User: The target is a 4Fe-4S dicluster domain-containing protein from a Chloroflexota bacterium: MTSQCSHAAVEGSAGTGATHPARPRASAGAITITINHEWCKGCYICVSVCPRDVLAIDESTWTGRFHPVIVAHAENCALCRHCELLCPDLAIEVLAEA

The starting design is a 76-residue minibinder: PQNFTENIIRKARKYMRDFNQKIRKNARKNRGDLLELFEDFFREIRQDPDLKAYFKGLSDEEILRVLRSIMRRLRQ

In silico complex, binder last:
């Protein structure tokens, strides 16, 4: 009698795909962003070109004479590769595991 | 003697050096203007008579990885 009464809860929860990004976490760890701090010169172009706030400047520490760029929100990455492409020192690599 | 590899390396180095200078000069421009520079770079390198056959059929990402491989070796 009550075993088929999941309709209301399902519709309220069925908005899960509509209420947040439908991105299965199976590939979330497949995007790796590597920053070679030996090559990086701290120009921060990569931070400025990223539209998703994936990269940030860690102002709490130093690498050489500048604050390092870090990966702050890898989960926001959309694989546009612009940070990798526009880095004049080739310090950034974006890898997508298939 | 065949210096095909040296010629490709010399050209890649020049293109990357010129591109990096242009990017640094425009570092304070908005994201869209910076992306136009990157699009112009790939259009130009694809038209280079010494490189175009080598990069025929490659995506911009594949060309970038070839160029990065070359430049990484030069840093060794």
């Amino acid at each position: 009698m009550t075993s088929q009464c999941s309709h209301a809860a399902v519709e309220g929860s069925a908005g899960t795909g509509a209420t947040h990004p439908a991105r299965p976490r199976a590939s979330a760890g497949a995007i790796t962003i590597t920053i070679n701090h030996e090559w990086c010169k701290g120009c921060y172009i990569c931070v400025s070109v990223c539209p998703r706030d994936v990269l940030a400047i860690d102002e709490s520490t130093w690498t050489g004479r500048f604050h390092p760029v870090i990966v702050a929100h890898a989960e926001n990455c959309a694989l546009c590769r612009h940070c990798e492409l526009l880095c004049p020192d080739l310090a950034i690599e974006v890898l997508a595991e298939a | 003697p065949q210096n095909f590899t040296e010629n490709i390396i010399r050209k890649a180095r020049k293109y990357m050096r010129d591109f990096n200078q242009k990017i640094r000069k425009n570092a304070r421009k908005n994201r869209g203007d910076l992306l136009e520079l990157f699009e112009d770079f790939f259009r130009e390198i694809r038209q280079d008579p010494d490189l175009k056959a080598y990069f025929k059929g490659l995506s911009d990402e594949e060309i970038l990885r070839v160029l990065r491989s070359i430049m990484r070796r030069l840093r060794q």

Where do they meet?

Expert: Binder helices 1 and 2 cover a hydrophobic patch formed by target I45, V49, L85, L86 and P88. Helix 4 runs past target R81, E84, L90 and W39. All structures and binding effects here are computed, not measured, and may be mistaken.

User: Each round edits the parent sequence, the best binder so far. Binder L34, in helix 2, packs against target V49. Tell me if L34A compromises predicted binding.

Expert: Yes, predicted binding is compromised, and no reliable pose emerges. Alanine is probably too short to cover the hydrophobic V49.

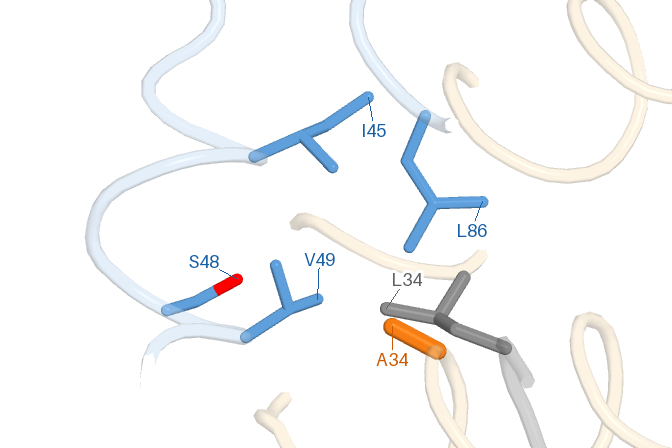
L34A near target I45, V49 and L86, with the old side chain gray, the new one orange and target residues blue. These views use one predicted model apiece and draw its polar contacts as dashes; the discussion ignores those that don't recur across predictions.

User: In helix 1, M16 grazes target L90 and N20 hydrogen-bonds to target P88's backbone. In helix 2, F38 and F42 meet target L85, with F38 also covering H82 and L86. Good or bad for binding: M16N, N20Y, F38R and F42I?

Expert: Bad, the prediction says, and the binder's placement becomes uncertain. Arginine among leucines is a plausible cost, but no edit is isolated.

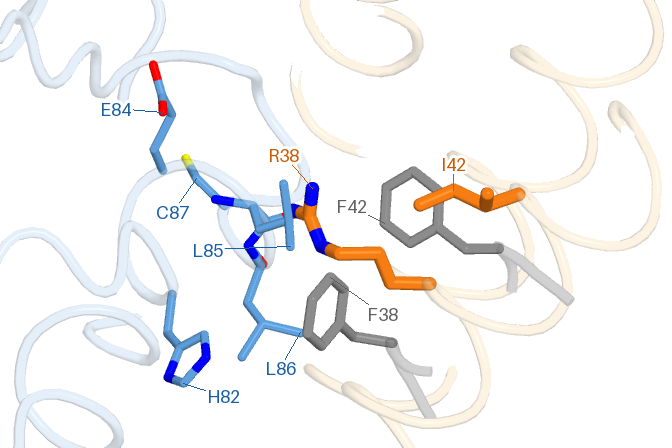
F38R and F42I, overlaid on the parent pose, near target H82, L85 and L86.

User: R24, in helix 1, forms a salt bridge with target D89. R31, in helix 2, hydrogen-bonds to the target backbone at V49, as does helix 4's R68 at L90 and I92. F38 lies on the target leucines. Do R24M, R31D, F38L and R68W strengthen the binder's hold?

Expert: No, predicted binding gets weaker, with no dependable pose. Losing the arginines' charge and hydrogen bonds may be responsible.

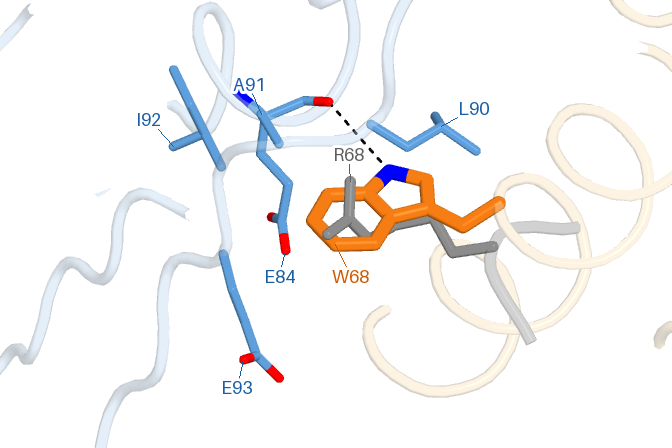
R68W near target E84, L90 and I92.

User: N20 and R24 both rest on target P88, bonding to its backbone and to D89 respectively. Claim: the N20I, R24I variant binds better than the parent sequence. Agree or disagree?

Expert: Disagree; it is predicted to bind worse and has no clear docking position. Isoleucine can supply neither polar interaction, which may matter along this target loop.

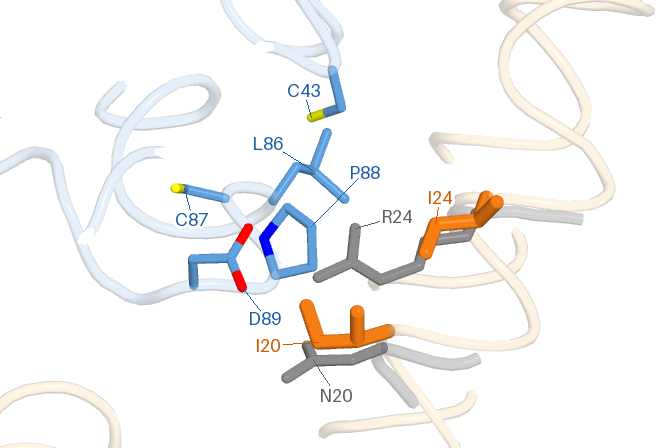
N20I and R24I, overlaid on the parent pose, near target P88 and D89.

User: F42 touches target L85, and M71, in helix 4, touches target L90. Indicate whether F42Y with M71W raises, lowers or preserves binding.

Expert: Preserves it, as modelled. Binder W71 still meets L90, while Y42 has no lasting contact. The added bulk seems tolerated without helping.

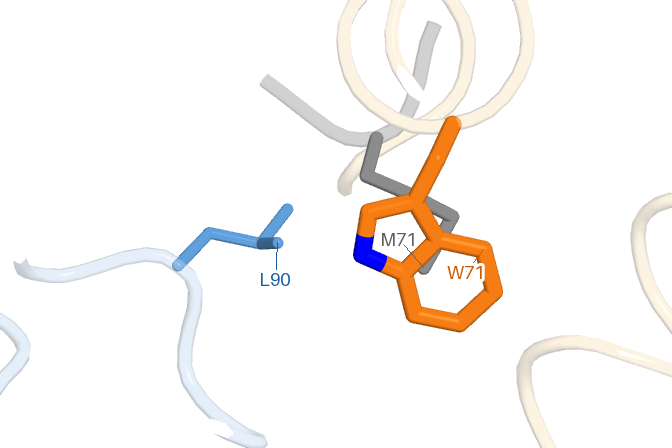
M71W beside target L90.

User: I23, in helix 1, packs against target I45 and L86. R24 pairs with target D89, R68 bonds to the L90 and I92 backbone, and helix 4's R75 meets target W39 and the D89 backbone. Tell me if I23L, R24K, R68K and R75K compromise binding.

Expert: No, predicted binding is intact, and the parent sequence stays. Binder L23 trades target I45 for P88, K24 and K75 keep their bonds to D89, and K68 switches to the target backbone at E84 and C87. Conserving charge and hydrophobicity probably suffices here.

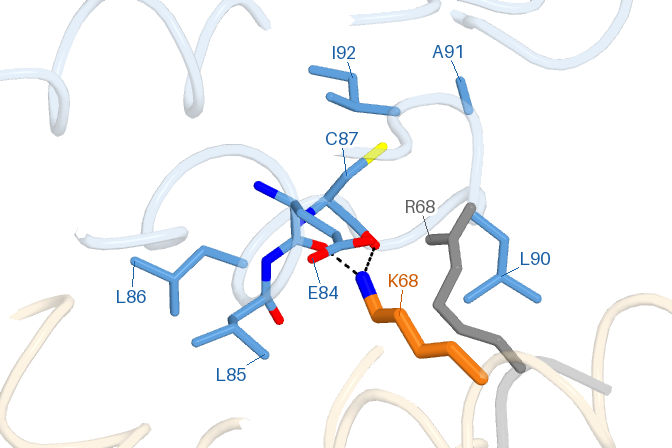
R68K near target E84, C87 and L90.

User: A27, in a binder loop, touches target I45. L34, F42 and R75 meet target V49, L85 and W39 respectively. Good or bad: A27L, L34E, F42H and R75T?

Expert: Bad for predicted binding, and the pose is unresolved. Glutamate facing V49 is one suspect, consistent with L34A, though any edit could contribute.

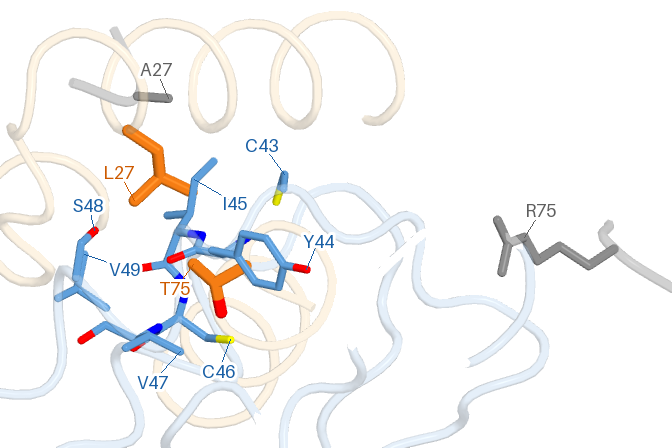
R75T and A27L, overlaid on the parent pose, with target C43, I45 and V49.

User: F42 packs against target L85. Does F42I alone strengthen the binder's hold?

Expert: Yes, predicted binding strengthens greatly, and this becomes the parent sequence. Binder I42 makes no persistent target contact. Instead, binder I23 moves from target I45 to P88, L34 reaches target L86, and R72 bonds to target L90's backbone, while N20 and R31 lose backbone bonds. The smaller side chain may let the helices settle differently. In round 2, the accompanying edits presumably masked this benefit.

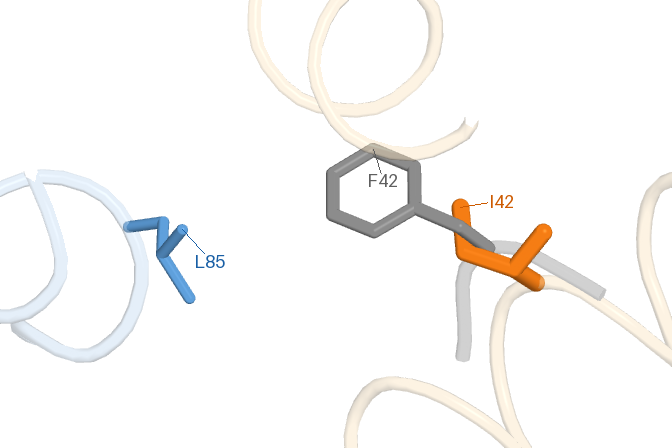
F42I near target L85.

User: F19, in helix 1, brushes target L85 and L86. In helix 4, E61 now has no regular partner, R68 bonds to the target backbone at E84 and I92, and R72 bonds to L90's backbone and pairs with target E93. Claim: F19V, E61R, R68Q and R72K make a better binder. Agree or disagree?

Expert: Disagree; predicted binding is far worse, without a trustworthy pose. Disturbing both arginines could undo helix 4's anchoring, but the other edits may share the blame.

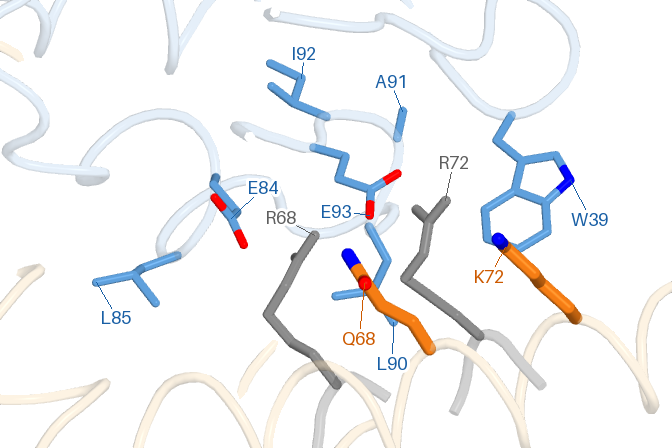
R68Q and R72K near target E84, L90, I92 and E93.

User: R75 lies against target W39 and bonds to the D89 backbone. Indicate whether R75K alone raises, lowers or preserves binding.

Expert: Lowers it, in the prediction. Lysine keeps both interactions, though binder R72 stops packing against target E93. The contacts offer little explanation.

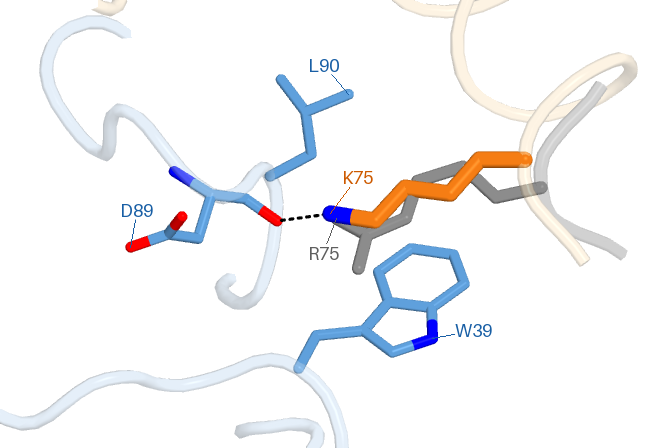
R75K near target W39 and D89.

User: F38 now packs only against target L85, and A53, in helix 3, makes no regular contact. Tell me if F38M with A53D compromises binding.

Expert: It doesn't; it strengthens predicted binding, and both edits join the parent sequence. Binder M38 reaches target L85 and L86, R31 regains its bond to target V49, and D53 stays off the interface. Flexible methionine may fit the leucines better, though A53D could also contribute.

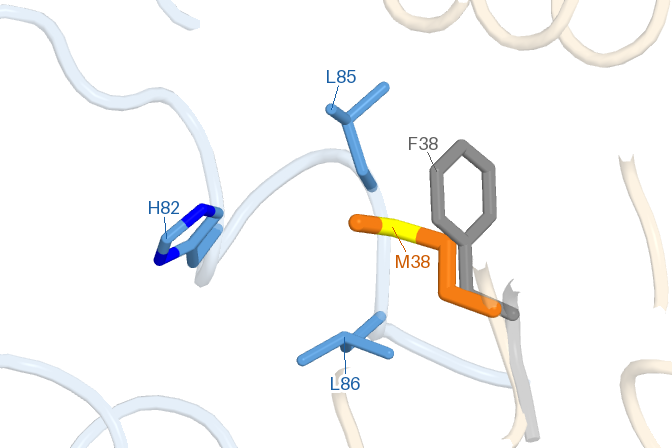
F38M near target H82, L85 and L86.

User: I23 covers target L86 and P88, R24 bonds to target P88 and D89, and A27 touches target I45. R68 bonds to the target backbone at E84, C87 and I92. Good or bad: I23T, R24M, A27S and R68Q?

Expert: Very bad, by prediction, with no convincing placement. Hydroxyls arrive on the hydrophobic patch while two positive charges disappear, and either could hurt.

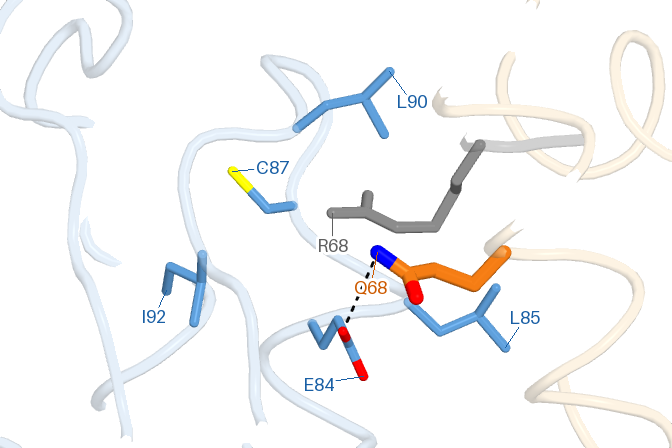
R68Q near target E84, C87 and I92.

User: R24 and R68 make those same bonds, M38 covers target L85 and L86, and M71 skims target L90. Do R24Y, M38W, R68A and M71Y strengthen the binder's hold?

Expert: No, predicted binding gets much weaker. Binder Y24 replaces the salt bridge to D89 with a hydrogen bond, W38 keeps only L85, and A68 and Y71 simply pack against L90. Aromatic bulk apparently cannot make up for the arginines' lost bonds.

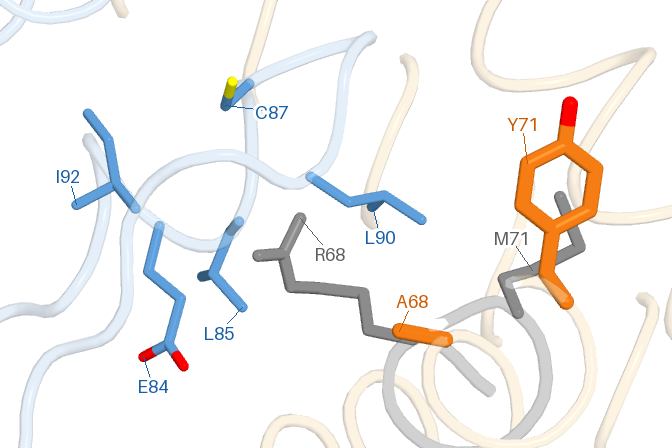
R68A and M71Y near target E84, L90 and I92.

User: M71 skims target L90, and R72 bonds to target L90 and E93. R75 bonds to target D89 and, like terminal Q76, touches target W39. Claim: M71G, R72I, R75F and Q76R make a better binder. Agree or disagree?

Expert: Disagree; it is expected to bind worse. Binder I72 packs against W39 and L90 but loses the polar bonds, and F75 and R76 find no stable partner. Those losses may explain it, and glycine could also loosen the helix.

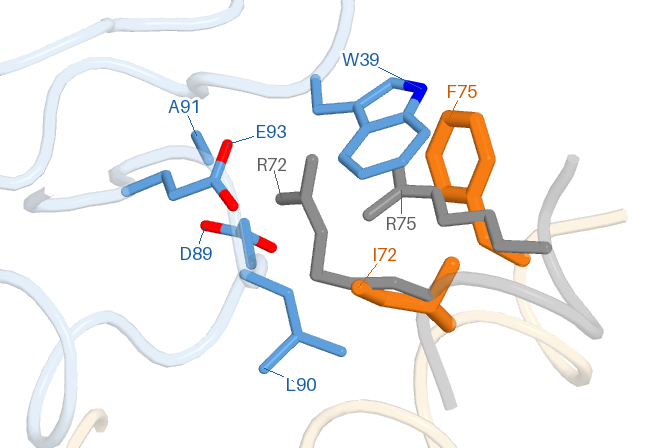
R72I and R75F near target W39, D89, L90 and E93.

User: A27 touches target I45. R65, in helix 4, pairs with target E84 but sits against the like-charged target R81. Indicate whether A27L with R65E raises, lowers or preserves binding.

Expert: Lowers it sharply, as predicted. Yet binder L27 reaches target C43 as well as I45, and E65 pairs with R81. Glutamate might repel E84, or leucine might crowd the site, but the contacts don't settle it.

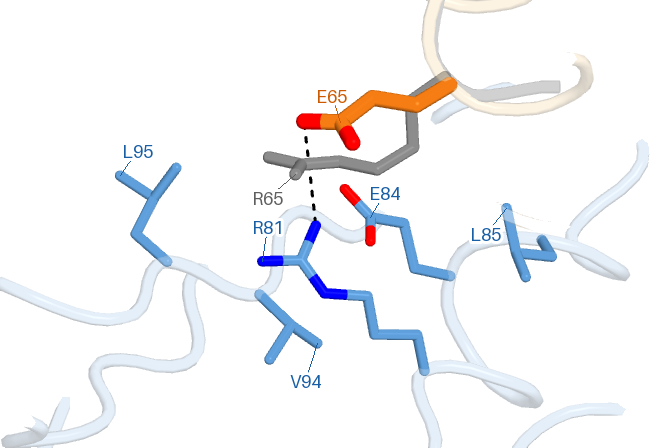
R65E near target R81 and E84.

User: I23 packs against target L86 and P88. Tell me if I23L alone compromises binding.

Expert: No, predicted binding is about the same, so the parent sequence stands. Leucine keeps both contacts, suggesting that either hydrophobic shape fits.

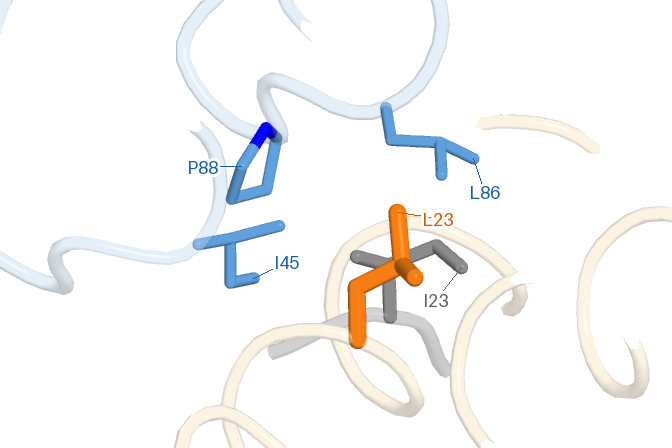
I23L near target I45, L86 and P88.

User: F19 brushes target L85 and L86, and I23 covers L86 and P88. L74, in helix 4, has no regular partner, and R75 meets target W39 and D89. Good or bad: F19Y, I23L, L74E and R75K?

Expert: Good; predicted binding improves, and all four edits are kept. Binder Y19 hydrogen-bonds to L85's backbone, L23 retains its contacts, K75 keeps only W39, and E74 stays off the interface. Since I23L alone is neutral and R75K alone is unfavorable in an earlier parent, the tyrosine hydroxyl is a plausible contributor, though L74E or the combination may matter.

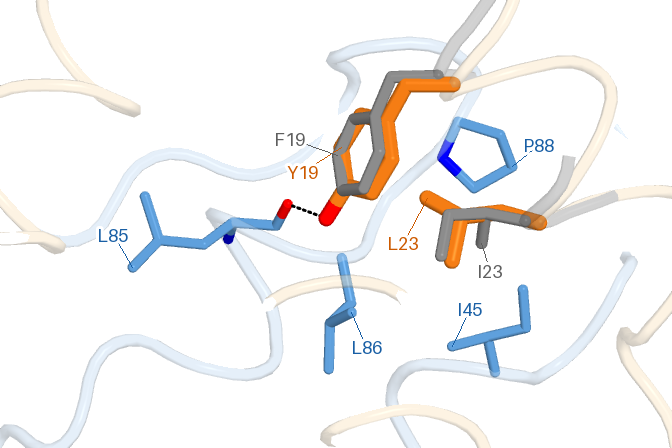
I23L and F19Y near target L85, L86 and P88.

User: Which design is best overall?

Expert: The one carrying F19Y, I23L, F38M, F42I, A53D, L74E and R75K: PQNFTENIIRKARKYMRDYNQKLRKNARKNRGDLLELMEDFIREIRQDPDLKDYFKGLSDEEILRVLRSIMRREKQ

It is predicted to bind far better than the start, with a confidently modelled interface.

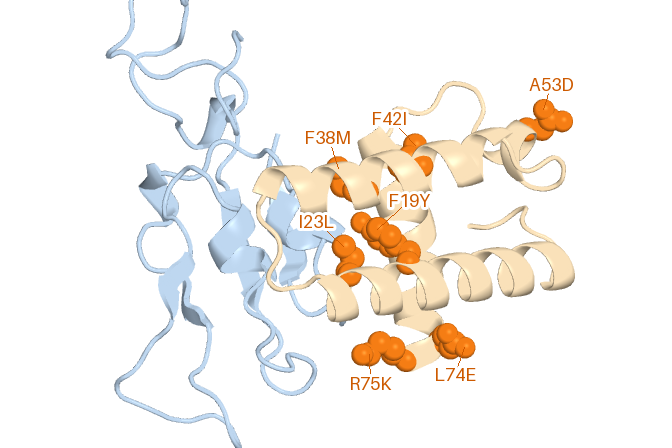
The final complex, target pale blue and binder pale orange, with side chains that differ from the start as orange spheres.

User: What does this target want from a binder?

Expert: The predictions favor hydrophobic side chains over target I45, V49, L86 and P88: leucine or isoleucine at binder 23, leucine at 34 and methionine at 38. Isoleucine in place of phenylalanine at 42 gives the clearest single gain, apparently indirectly.

Around that patch, they favor hydrogen-bond donors and positive charge. Binder Y19 and R31 reach the target backbone at L85 and V49, R24 pairs with target D89, and R68 and R72 hold the backbone around target L90, with R72 also pairing with E93.

They disfavor shortening binder L34, adding polar residues over the patch, removing the charge at 24, 68 or 72, and combining A27L with R65E. Apart from L34A, these warnings come from grouped edits, so each position's share remains uncertain.